Side-chain edits to a minibinder against a RelE/ParE family toxin

The target is a bacterial RelE/ParE family toxin from a type II toxin-antitoxin system: MKRLPAFFYALPSGREPVRDWLKELSFEDRRAIGEDIKDVEFAWPIGLPLCRPLREGLWEVRSSLPQGRNARVIFCERDGRMILLHAFIKKSPKTPASDIELALKRMKDIA

The starting design is a 65-residue minibinder: EEEEEEEELFKEFRRKKSKLRKLFAKLAKSGGDPEKLEELYEKLLRRLAIFYKAKIEEARRKNKQ

The two are predicted to dock like this:
Amino acid sequence: MKRLPAFFYALPSGREPVRDWLKELSFEDRRAIGEDIKDVEFAWPIGLPLCRPLREGLWEVRSSLPQGRNARVIFCERDGRMILLHAFIKKSPKTPASDIELALKRMKDIA
Amino acid sequence: EEEEEEEELFKEFRRKKSKLRKLFAKLAKSGGDPEKLEELYEKLLRRLAIFYKAKIEEARRKNKQ
């Protein structure tokens, strides 16, 4: 039984950015990320190395992809749900600040 | 920051998690109770994460000294 079932954050338009992002990935990448999300759903609460707390109630799921790439899925817990707010492939040590700020904005947008 | 030991610990965690998932897939195919297997997998996954979290935190402490 899932301890924290995952749901896609939806913009006011109804678009679900993380769902759309996942659909654009290769099958292998989507599978790797999906398996990690499923582990969080079933084993929550769970921290490093799988999940890392960020700030203000945000968390990230940490996935490894082929060719040394790394994915991050930023989520929050709300009413027993894992709300998937934003996701990206880490490109460099350049800042995740814009990614975190976008996720914060979306988290505050949740009714 | 790059922490070379921390990154290796993360990779090791992922290898062990993959092995654990494969073992439980085999047990399910052998007729194990799916609900009990899922519950045991979750418990072992959590314990695995706790173990590697401790190793990562130890590595961070060493690197700060």

The target site combines an acidic helical stretch (Glu35, Asp36, Asp39), a nonpolar patch (Phe42, Ala43, Ile46, Leu48, Pro49, Leu50) and a strand bearing Arg62 and Ser64. The binder meets it with two helices. Each trial edits the baseline, meaning the best binder design so far. All structures and binding outcomes here are computed, not measured.

1. Would Phe10Trp, at a first-helix position resting on target Pro49 and Arg62, be expected to raise or lower binding? Lower it, most likely. Tryptophan leaves Arg62 and lies against target Leu48, Pro49, Cys51 and Arg52, while binder Arg14 loses its salt bridge to target Asp36. The larger ring may unsettle its neighbors.

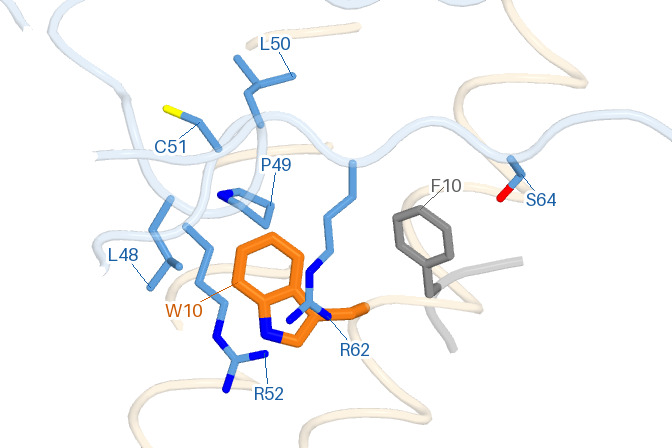
Phe10Trp is shown with the old side chain gray, the new one orange and target residues, including Pro49, Arg52 and Arg62, blue. In every panel, a dashed line is a polar contact in that particular model; the text follows the consensus of the predictions, so the two can differ.

2. Suppose Lys53Arg replaces the second-helix lysine touching target Leu48. Is that an upgrade? No, a predicted downgrade. Arginine keeps that contact, but binder Arg14 loses target Asp36 and sits near the like-charged target Arg62, which may explain the cost.

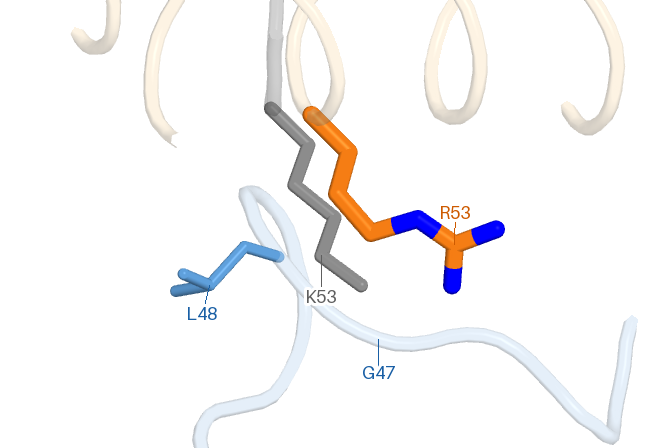
Lys53Arg appears beside target Gly47 and Leu48.

3. Does Arg21Lys, replacing a first-helix arginine that lies against and pairs with target Glu35, strengthen or weaken the complex? Neither, by prediction, so the baseline stays. Lysine forms salt bridges with target Glu35 and Asp39, suggesting that either positive side chain fits.

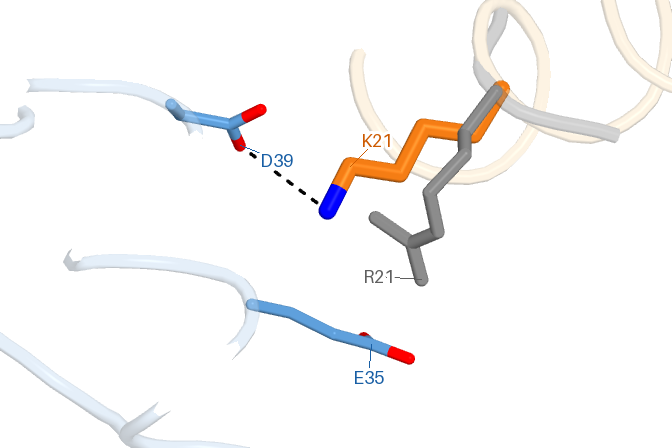
Arg21Lys appears with target Glu35 and Asp39.

4. Phe10Trp + Lys53Arg changes the residues touching target Pro49, Arg62 and Leu48. Would skipping it mean missing a better binder? No, predicted binding declines. Tryptophan again shifts toward target Arg52 and arginine stays on Leu48. As with each edit alone, binder Arg14 loses target Asp36, a plausible cause.

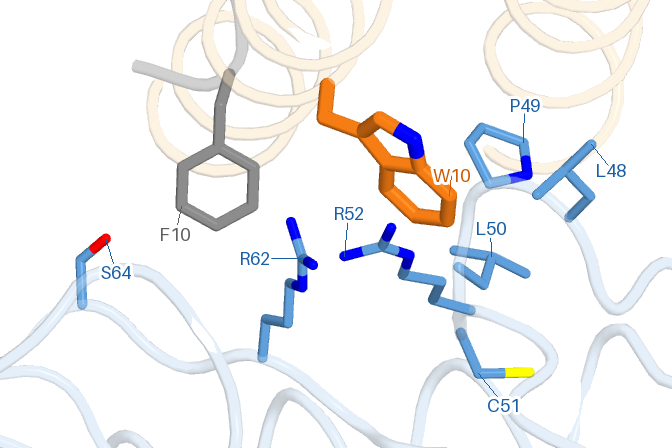
Phe10Trp is shown among target Leu48, Pro49, Arg52 and Arg62.

5. Glu42Val + Lys53Arg alters second-helix residues resting on target Phe42 and Leu48, respectively. Is it an order to welcome or regret? One to welcome: predicted binding improves, and both edits enter the baseline. Valine touches target Phe42 and Ala43, while arginine keeps Leu48. A nonpolar side chain probably suits this patch better than a carboxylate, although valine is not tested alone.

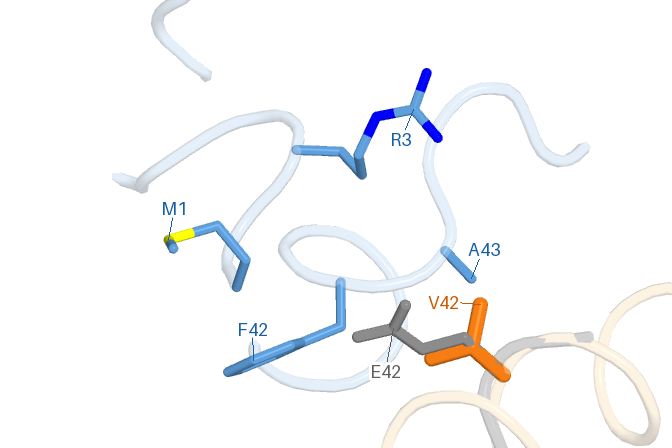
Glu42Val appears near target Arg3, Phe42 and Ala43.

6. Does Phe13Met, where the first helix covers target Pro49 and Leu50, improve the fit? No, modelled binding worsens sharply. Methionine reaches both residues, but binder Tyr52 loses target Pro49 and binder Val42 loses target Ala43. A flexible chain may support this region less well than a rigid ring.

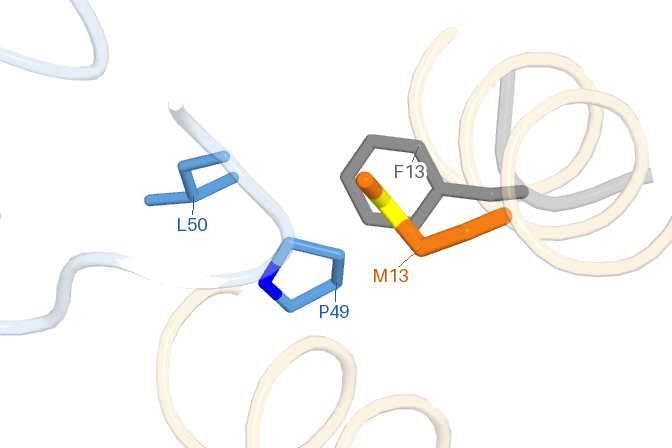
Phe13Met is shown against target Pro49 and Leu50.

7. On the second helix, binder Tyr41 leans on and hydrogen-bonds to target Asp39, and binder Ala49 touches target Ile46. Should Tyr41Arg + Ala49Lys raise or lower binding? The prediction is much lower. No reliable bound arrangement emerges, so new contacts are unknown. A long, charged lysine may fit poorly against Ile46, but this trial cannot separate the edits.

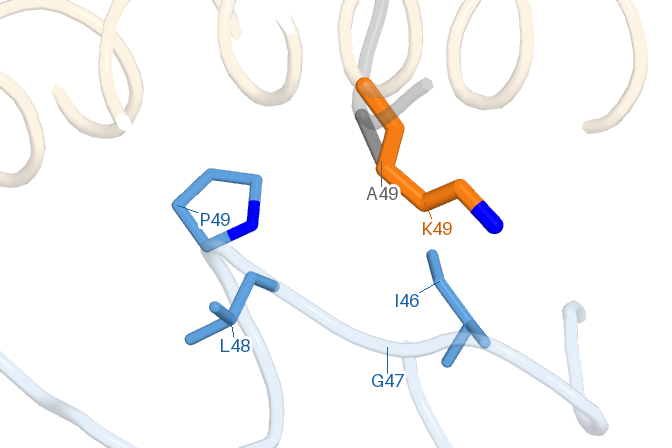
Ala49Lys appears with target Ile46, Leu48 and Pro49.

8. Suppose Arg21Pro removes the arginine now paired with target Glu35 and Asp39. Is that an upgrade? More of a wash in the model, and it is not kept. Proline makes no lasting target contact, so those salt bridges appear dispensable.

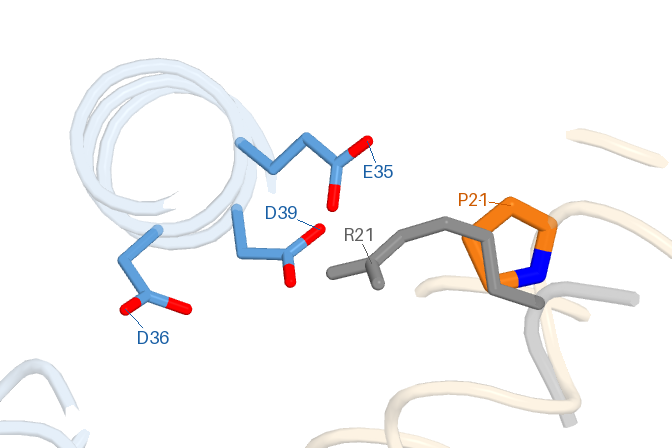
Arg21Pro is shown near target Glu35, Asp36 and Asp39.

9. Does Phe10His, changing the ring on target Pro49 and Arg62, strengthen or weaken the complex? It is predicted to do neither, and the baseline stands. Histidine keeps both contacts and hydrogen-bonds to Arg62, perhaps offsetting its smaller nonpolar surface.

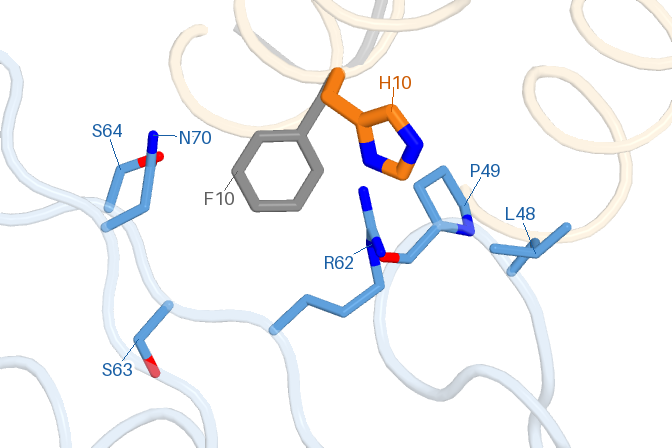
Phe10His appears with target Pro49, Arg62 and Ser64.

10. Binder Phe10 still rests on target Pro49 and Arg62. Would skipping Phe10Trp on this baseline mean missing a better binder? Yes, predicted binding improves, and the edit is kept. Tryptophan now spans target Pro49, Arg62 and Ser64, while binder Arg14 retains target Asp36 and gains a hydrogen bond to the Arg62 backbone. Only binder Val42 distinguishes this design from trial 4, so it apparently lets the larger ring settle differently.

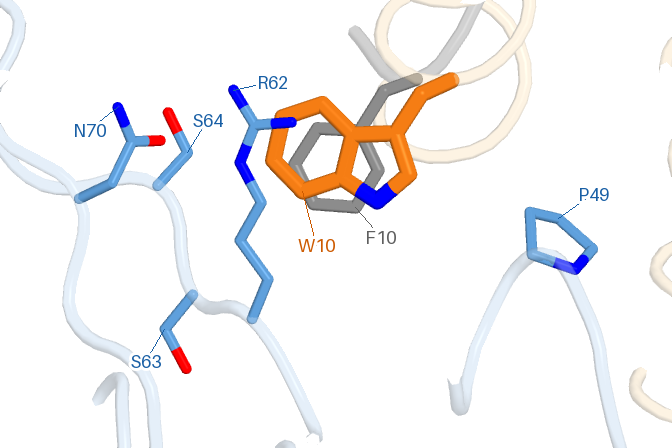
Phe10Trp is shown beside target Pro49, Arg62 and Ser64.

11. Ser18Arg changes a first-helix residue with no lasting target contact. Is it an order to welcome or regret? Probably regret, as computed binding is far worse. Arginine only grazes target Ser64, and binder Arg14 loses its backbone bond to target Arg62. Extra bulk and positive charge one turn from Arg14 may disturb it.

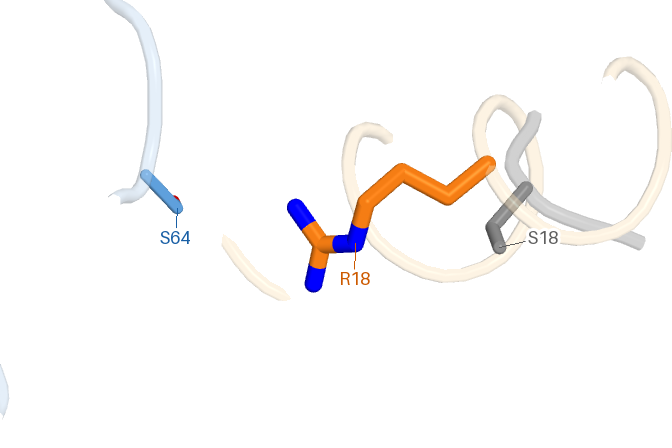
Ser18Arg appears near target Ser64.

12. Does Tyr41Arg alone, replacing the ring that contacts and hydrogen-bonds to target Asp39, improve complementarity? No, predicted binding falls steeply. Arginine forms a salt bridge with Asp39, but binder Trp10 leaves target Arg62, and binder Arg14 loses its bonds to target Asp36 and Arg62. The new charge pair seemingly cannot repay that disruption.

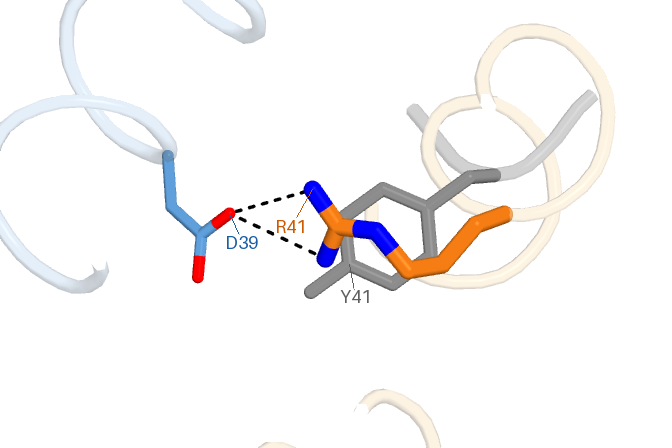
Tyr41Arg is shown with target Asp39.

13. Would Lys11Phe, at a first-helix position without a steady target partner, be expected to raise or lower binding? Lower it, most likely. Phenylalanine just brushes target Arg62, and binder Arg14 gains contact with target Ser63. These contacts do not explain the decline.

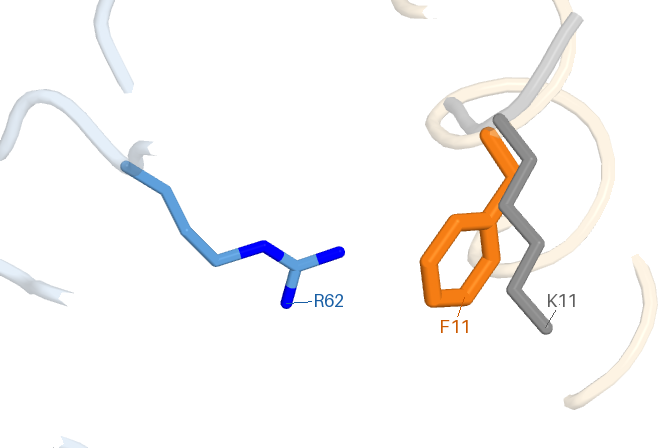
Lys11Phe appears beside target Arg62.

14. Suppose Arg14Val + Lys17Asn replaces the first-helix arginine bonded to target Asp36 and Arg62 and the lysine paired with target Asp36 and Asp39. Is that an upgrade? No, a large predicted downgrade. The binder cannot be placed with confidence. Losing two positive charges opposite the acidic helix is the likely cause, though their separate shares are unknown.

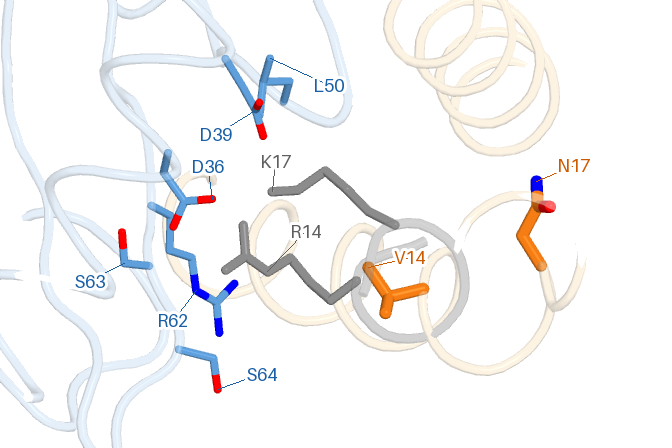
Arg14Val + Lys17Asn is overlaid on the earlier design's pose, near target Asp36, Asp39 and Arg62.

15. Binder Glu7 pairs with target Arg62, and binder Trp10 covers target Pro49, Arg62 and Ser64. Does Glu7Gln + Trp10Phe strengthen or weaken the complex? Neither, in the model, so the baseline holds. The salt bridge and the ring's Ser64 contact disappear, while binder Leu45 and Ile56 regain target Ile46 and Pro49, respectively, which may compensate.

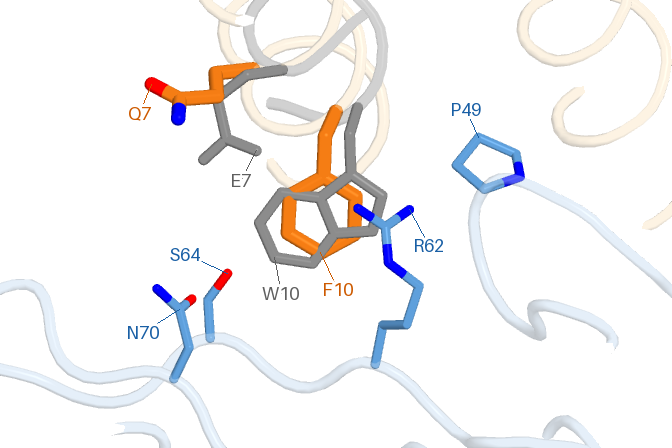
Glu7Gln + Trp10Phe appears with target Pro49, Arg62 and Ser64.

16. On the second helix, binder Arg46 hydrogen-bonds to the backbone of target Ala43, Trp44 and Pro45, close to the like-charged target Arg3. Would skipping Arg46Met mean missing a better binder? No, predicted binding drops greatly. Methionine touches target Ile46 but gives up those bonds, and binder Arg14 loses its own to target Asp36 and Arg62. The backbone bonds probably outweigh any repulsion from Arg3.

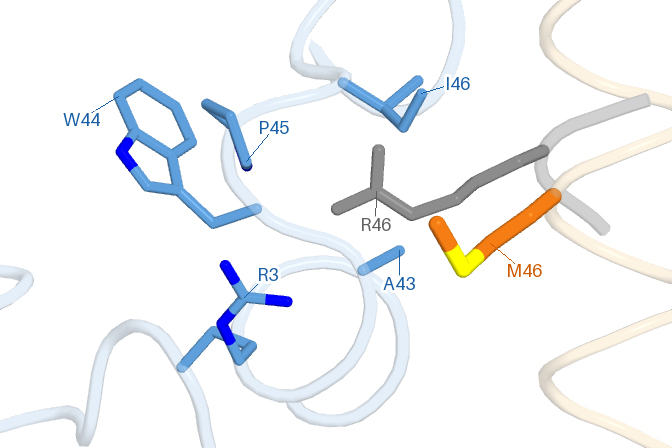
Arg46Met is shown among target Arg3, Ala43, Trp44, Pro45 and Ile46.

17. Leu40Glu changes a second-helix residue with no persistent target contact. Is it an order to welcome or regret? Neither: expected binding is about the same, and the edit is not kept. Glutamate also finds no target partner, which probably explains the tolerance.

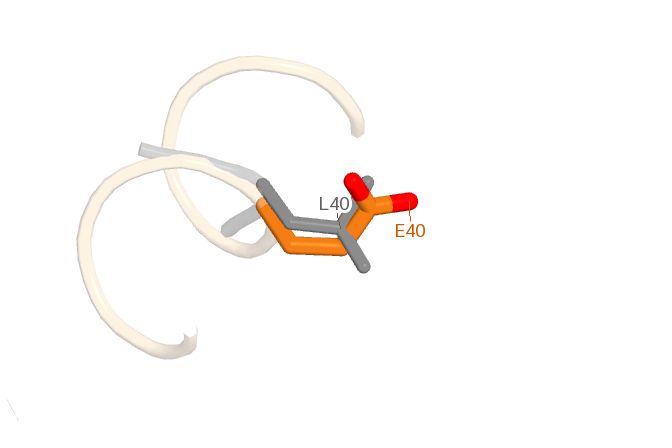
Leu40Glu is shown with no target residue close enough to draw.

The best design comes from trial 10, carries Phe10Trp + Glu42Val + Lys53Arg and is predicted to bind far better than the start: EEEEEEEELWKEFRRKKSKLRKLFAKLAKSGGDPEKLEELYVKLLRRLAIFYRAKIEEARRKNKQ

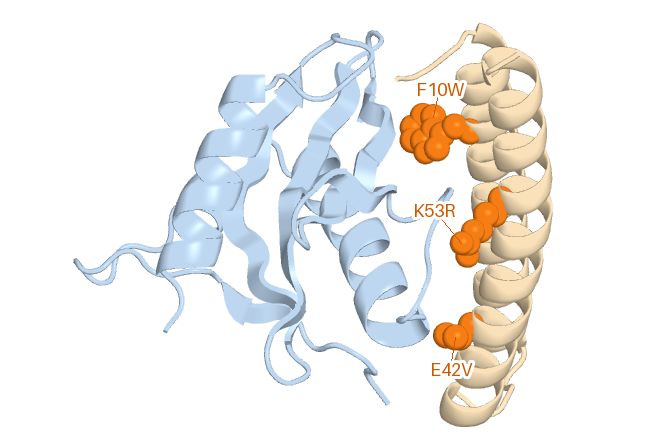
The final complex shows the target pale blue, the binder pale orange and side chains that differ from the start as orange spheres.

Against the target's Asp36 and Asp39, the predictions favor a binder with positive Arg14 and Lys17 and an aromatic, hydrogen-bonding Tyr41. Along the nonpolar patch, they favor aromatic Phe13 on target Pro49 and Leu50, Arg46 bonding to the target backbone, and small, nonpolar Val42 on target Phe42 and Ala43, introduced together with Arg53 on target Leu48. Binder position 10 accepts several rings, with tryptophan favored only once Val42 is present. Binder positions 21 and 40 tolerate the edits tried.

The predictions disfavor methionine at binder positions 13 and 46, arginine at 18 and 41, and phenylalanine at 11. Above all, they argue against gaining a local contact at the expense of the salt bridge from binder Arg14 to target Asp36, since every variant that loses it is predicted to bind worse.